# Substitutions in a helical minibinder against peroxynitrite isomerase 1

Target, peroxynitrite isomerase 1 from the Terrabacteria group: MDENSTLSPAHSDAAASSSANTPPLPYVPSALAPFAGLWRGEGEGAYPTIDDFAYTEEIEFAPTGKPFLAYRSRTREAGSGRPLHSESGFLRLVGEDEAELLVAQPTGFTEIHRGQVREGTIELSMVVLSASPDAKPVHSIRRQLSVRGGDLTYDLWMAHDLTPLTHHLHGHLRRD

Starting design, a 77-residue minibinder: MSELEIVNLQIKIVKMLIVILIEMLRKLLESGDNSPAAQKLIDEIRAMMDKLAAILYELRPRRYEVRREIARRRQQQ

The site combined two target loops, Tyr47 to Asp52 and Asp161 to Leu165, with strand residues including Glu44, Ala46, Trp157, Thr166, His167 and His170. Binder helix 1 lay against the loops. Its Lys15, Ile18 and Val19 met target Pro48, while Ile22, Leu25 and Arg26 met Leu162. Helix 2 ran from target Pro164 onto the strands, where binder Arg60, Arg63 and Arg67 engaged Glu44.

All structures and outcomes here were computed from models of the interface, and none was measured. Each mutant was built on and compared with the reference, the best design up to that point.

## R26L

R26L was predicted to bind worse than the starting design. In helix 1, Arg26 had formed a salt bridge with target Asp161 and rested against Leu162. Leucine kept only the nonpolar contact, and was probably a poor neighbour for the acidic side chain.

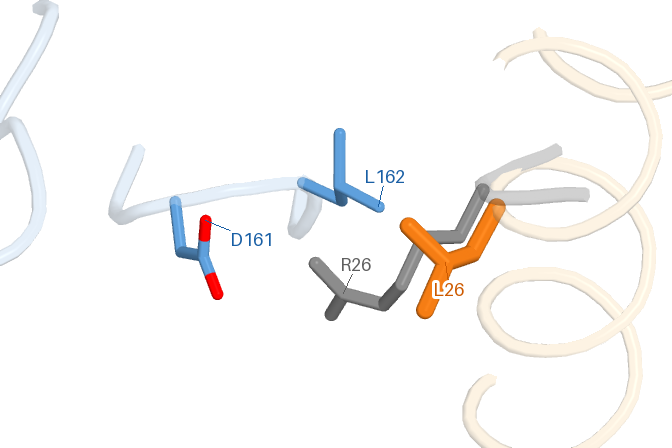
R26L beside target Asp161 and Leu162, with the old side chain in gray, the new one in orange and target residues in blue. Throughout, dashed lines are the polar contacts of just the one model drawn; the text goes by what most predictions agree on, which may be fewer bonds.

## I22Y/L29V/R60K

I22Y/L29V/R60K was far inferior by the score. Binder Ile22 had packed against target Leu162 and Thr163, Leu29 had grazed Leu162, and Arg60 had hydrogen-bonded to His167 and the backbone of Glu44 and His168. The mutant could not be placed reliably on the target. A bulky tyrosine or lysine's narrower hydrogen-bonding capacity might have contributed, but the substitutions were not separated.

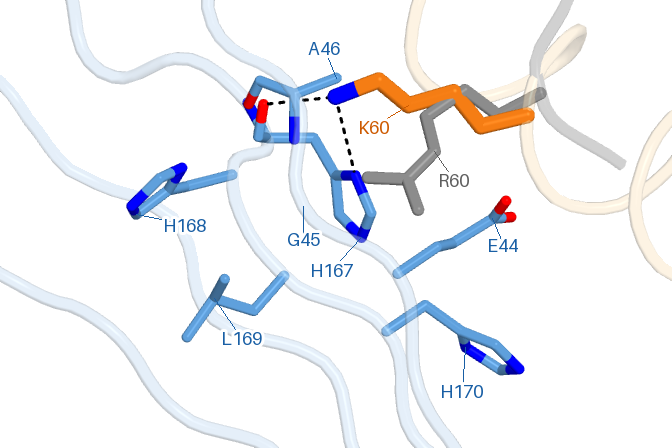
R60K with target Glu44 to Ala46 and His167 to His170.

## I22V

I22V left predicted binding essentially unchanged. Valine, one carbon smaller than isoleucine, still met target Leu162 but no longer reached Thr163. That second contact appeared dispensable, and the starting design remained the reference.

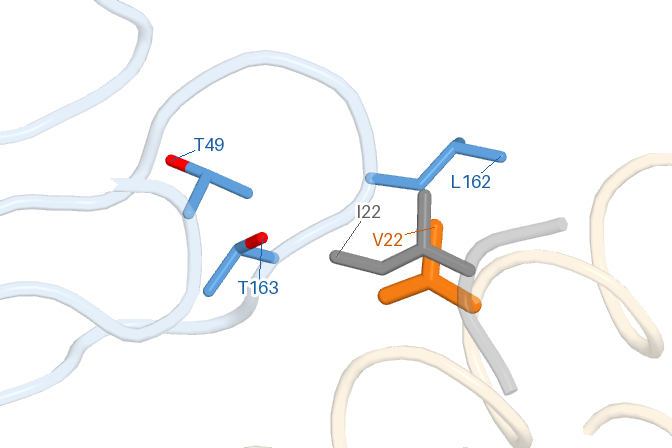
I22V near target Thr49, Leu162 and Thr163.

## I22Q/L29W/L56M

With I22Q/L29W/L56M, the modelled interface deteriorated sharply. Binder Ile22 and Leu29 had faced target Leu162, and Leu56 in helix 2 had only brushed Pro48 and Thr166. No dependable binding geometry emerged for the mutant. Polar glutamine in a nonpolar patch was one plausible cause, though the large tryptophan or the methionine could also have been responsible.

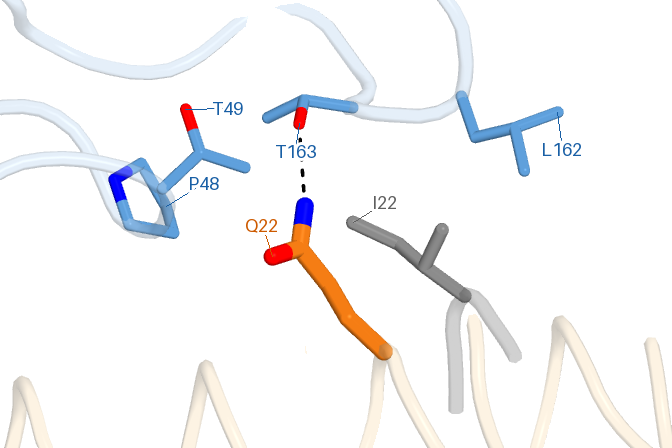
I22Q near target Pro48, Thr49, Leu162 and Thr163.

## L29I

The predicted effect of L29I was neutral. Both isomers made only glancing contact with target Leu162, so moving the side-chain branch at this edge of helix 1 changed little. Leu29 was retained.

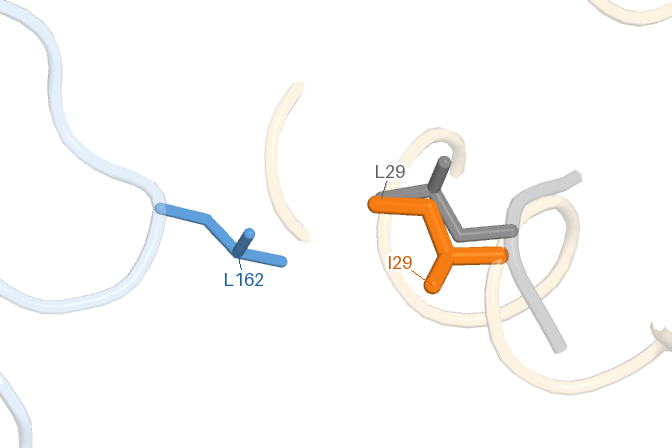
L29I beside target Leu162.

## P61M

P61M was predicted to stabilize the complex and became the reference. Pro61 in helix 2 had made no consistent target contact, and methionine only skimmed target Asp155, while binder Arg60 lost its packing against His167. These contacts did not explain the gain. Proline lacks the backbone NH used in helical hydrogen bonding, so replacing it may have helped helix 2 adopt a more suitable shape.

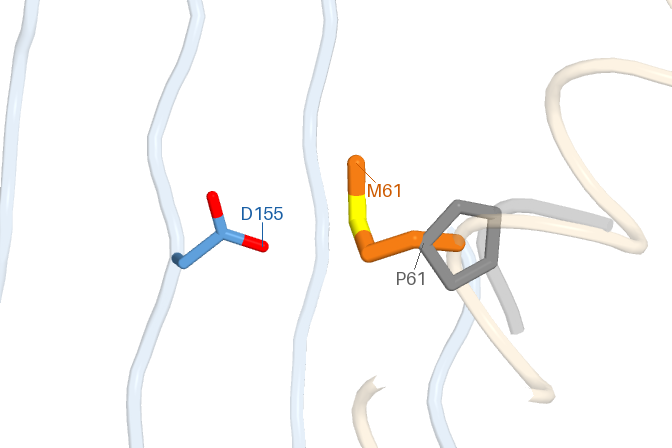
P61M near target Asp155.

## D50N/A53M/R67K

The helix 2 mutant D50N/A53M/R67K was predicted to bind much worse. Asn50, like the aspartate, hardly met target Pro164. Ala53 had touched Thr166, whereas methionine also reached Pro48, Thr163 and Pro164. Lys67 did not maintain the arginine's salt bridge with Glu44.

Elsewhere, binder Val19 lost Pro48, Ile22 lost Thr163, and Arg60 lost its hydrogen bond to the His168 backbone. Methionine may have wedged the partners apart, but its effect could not be distinguished from those of the other substitutions.

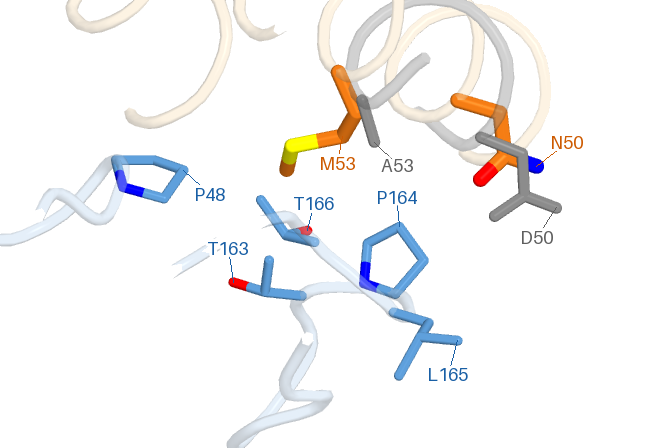
A53M and D50N with target Pro48 and Thr163 to Thr166.

## L56W

The modelled interface improved with L56W, which joined P61M in the reference. Where leucine had scarcely reached target Pro48 and Thr166, tryptophan packed against Ala46, Tyr47, Pro48, Thr166 and His167 and hydrogen-bonded to the His167 backbone. The indole evidently suited an underfilled space between loop and strand, offering both a broad nonpolar face and an NH donor.

Binder Arg60 also regained its packing against His167. Together these gains apparently outweighed the loss of the salt bridge from binder Lys15 to Asp52 and of the contact between binder Val19 and Pro48.

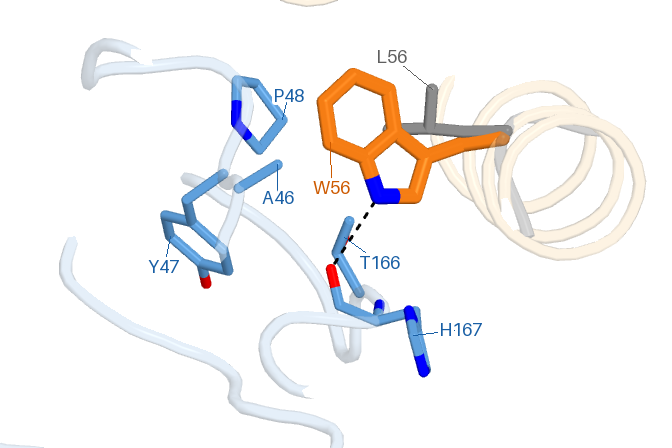
L56W among target Ala46, Tyr47, Pro48, Thr166 and His167.

## Y64F

Y64F scored about level with the reference and was not adopted. Tyr64 in helix 2 had leaned on target His170 and hydrogen-bonded to His172. Phenylalanine, lacking the hydroxyl, lost that bond but packed against Glu44 and His170, and binder Arg60 gained a salt bridge with Glu44. The hydroxyl was either unimportant or compensated for.

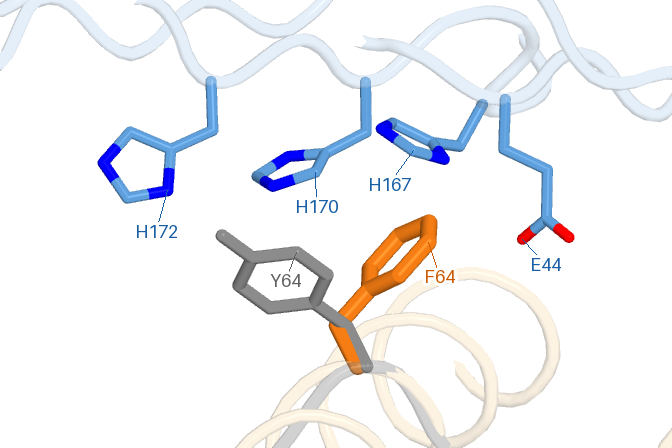
Y64F with target Glu44, His167, His170 and His172.

## R26Q

R26Q made no appreciable difference to predicted binding, and Arg26 stayed. Glutamine kept the contact with target Leu162 but lost the Asp161 salt bridge, and binder Leu29 slipped off Leu162. Leucine had lost the same bridge and fared worse, albeit in an earlier reference. Polarity may therefore have mattered more here than charge.

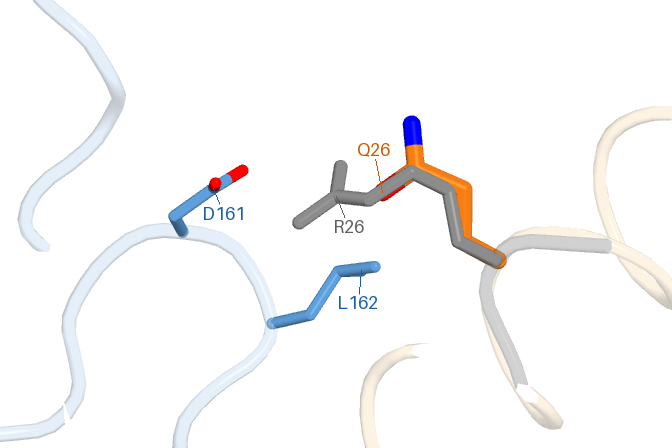
R26Q beside target Asp161 and Leu162.

## Y64W

Y64W was neither superior nor inferior by the score. Tryptophan spread over target Gly43, Glu44, His170 and His172, with a hydrogen bond to His170 replacing tyrosine's bond to His172. Binder Val19 also recovered Pro48. The wider coverage brought no evident benefit, suggesting a tolerant position, and the reference kept Tyr64.

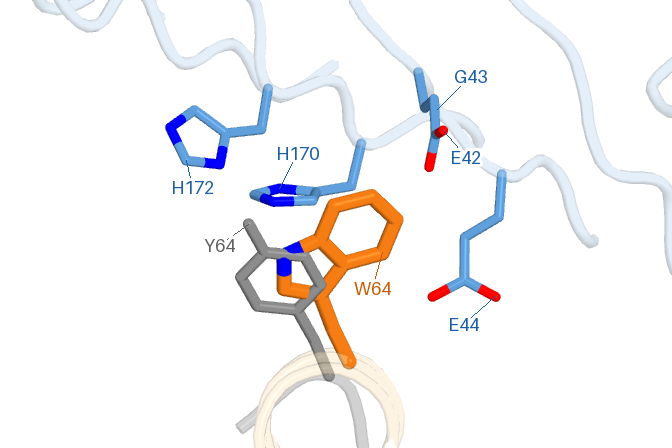
Y64W with target Glu42 to Glu44, His170 and His172.

## Y57L

Y57L was predicted to destabilize the complex. Leucine touched the same target residues as tyrosine, Trp157 and His167, but its neighbours in helix 2 suffered. Trp56 lost both its packing and its backbone hydrogen bond with His167, and Arg60 lost its bond to the Glu44 backbone. The flat tyrosine ring probably seated the helix against these aromatic side chains better than a branched aliphatic group could.

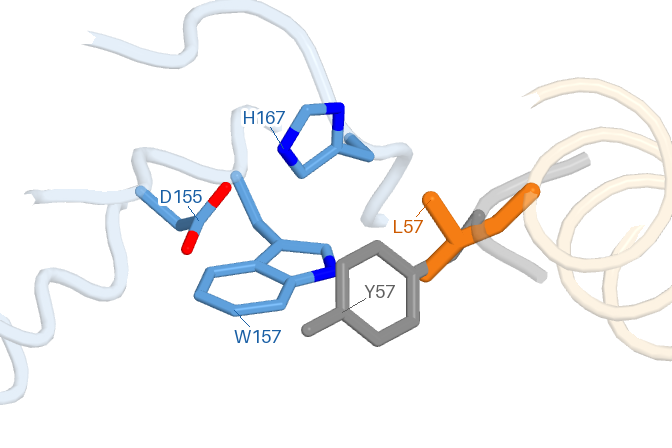
Y57L near target Asp155, Trp157 and His167.

## M61R

The predicted effect of M61R was negative. In the current reference, Met61 lay against target His170, whereas arginine found no lasting partner, despite the nearby Asp155. Binder Trp56 again lost its hold on His167, and Arg60 its bond to the Glu44 backbone. Since arginine also suits helices, methionine's uncharged, flexible side chain seemed to contribute something beyond replacing proline.

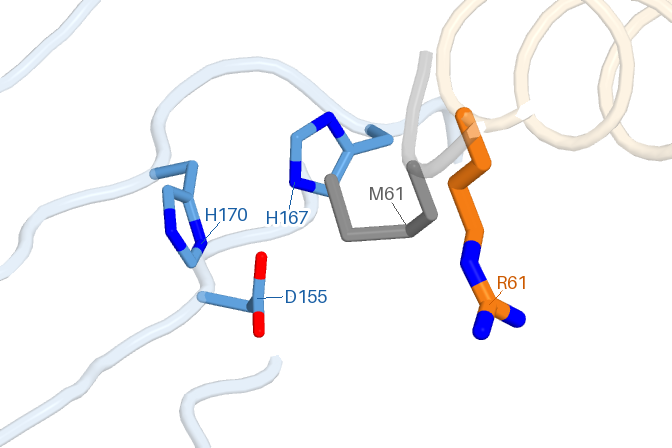
M61R near target Asp155, His167 and His170.

## M49P

M49P was predicted to destabilize the complex severely. Proline still touched target Pro164, as methionine had, and new contacts joined binder Asp50 to Pro164 and binder Val19 to Pro48. Farther along helix 2, however, Trp56 lost its interactions with His167 and Arg60 its bond to the Glu44 backbone. Proline probably distorted the helix, shifting residues several turns away.

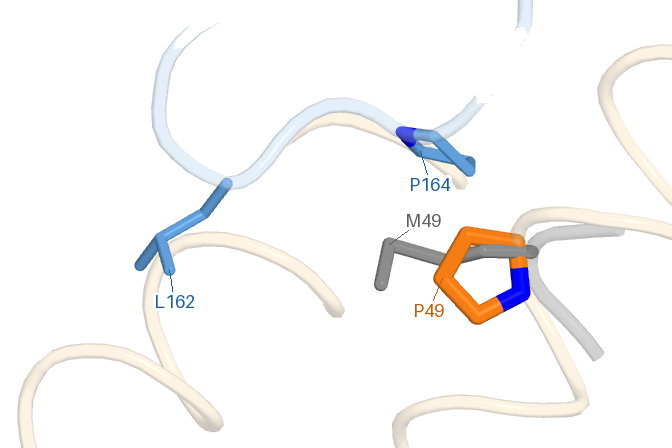
M49P beside target Leu162 and Pro164.

## L25E/R60Q/Y64I

L25E/R60Q/Y64I was superior by the score and became the reference. Glu25 kept leucine's contact with target Leu162, presumably through its methylene groups. Arg60 had hydrogen-bonded to His167 and to the backbone of Glu44, His167 and His168, whereas glutamine only grazed Ala46 and His167. Ile64 gave up tyrosine's bond to His172 and packed against Glu44 and His170, while binder Met61 moved from His170 to His167.

The loss of hydrogen bonds made this gain hard to explain from contacts. Smaller side chains may have let helix 2 settle more comfortably, but no single substitution could be credited.

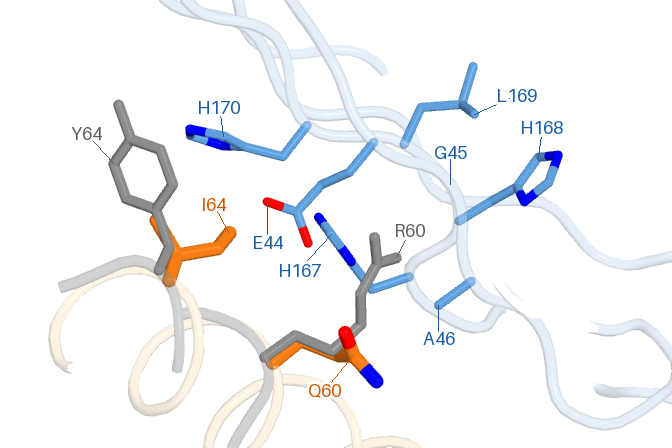
R60Q and Y64I with target Glu44 to Ala46 and His167 to His170.

## M49W

M49W was predicted to bind far worse and was discarded. Tryptophan retained methionine's contact with target Pro164, but binder Glu25 and Leu29 lost Leu162, and Ala53 lost Thr166. The rigid indole probably pushed this loop away from both helices. As with proline, touching Pro164 was not enough, which suggested that the shape of residue 49 mattered.

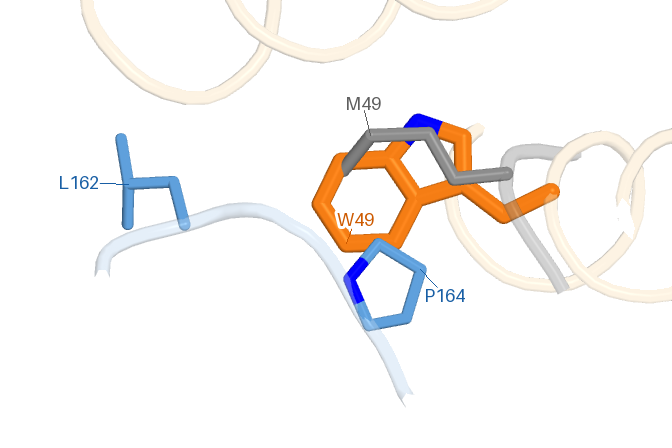
M49W beside target Leu162 and Pro164.

## The best design and what the target favored

The best design carried L25E/L56W/R60Q/P61M/Y64I. It was predicted to bind far better than the starting design, with a confidently modelled interface.

Final sequence: MSELEIVNLQIKIVKMLIVILIEMERKLLESGDNSPAAQKLIDEIRAMMDKLAAIWYELQMRRIEVRREIARRRQQQ

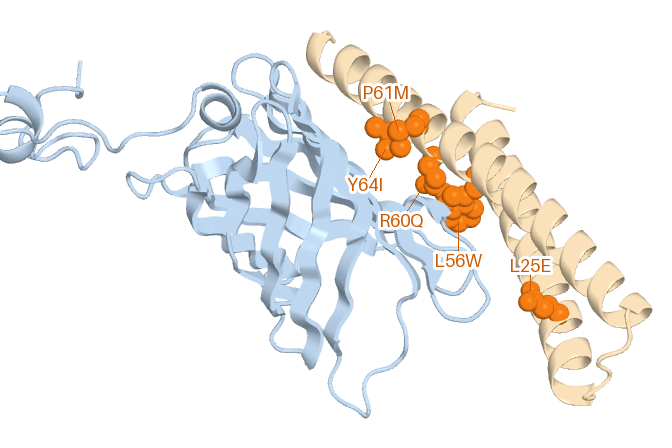
The final complex, with the target in pale blue, the binder in pale orange and side chains differing from the start as orange spheres.

On helix 2, the predictions favored tryptophan at binder position 56, between target Pro48 and His167, and tyrosine at 57, against Trp157 and His167. They preferred flexible methionine both at 49, beside Pro164, and at 61, near the histidines. Position 64 accepted any of the aromatic residues tried, while Gln60 and Ile64 were supported only in combination with Glu25. Binder Arg63 and Arg67 formed salt bridges with Asp52 and Glu44, and Arg68 hydrogen-bonded to His170, though their individual value was untested.

On helix 1, Lys15 and Ile18 covered target Pro48. Around Leu162, the models accepted modest aliphatic side chains at binder positions 22 and 29, and preferred arginine or glutamine to leucine at 26.

The predictions argued against proline at 49 or 61, tryptophan at 49, leucine at 57 and arginine at 61. Tyrosine or glutamine at 22 and methionine at 53 also warranted caution, although they appeared only in combined mutants. Overall, the models favored filling the space at position 56 while keeping both helices seated, and additional contacts alone were a poor guide to predicted binding.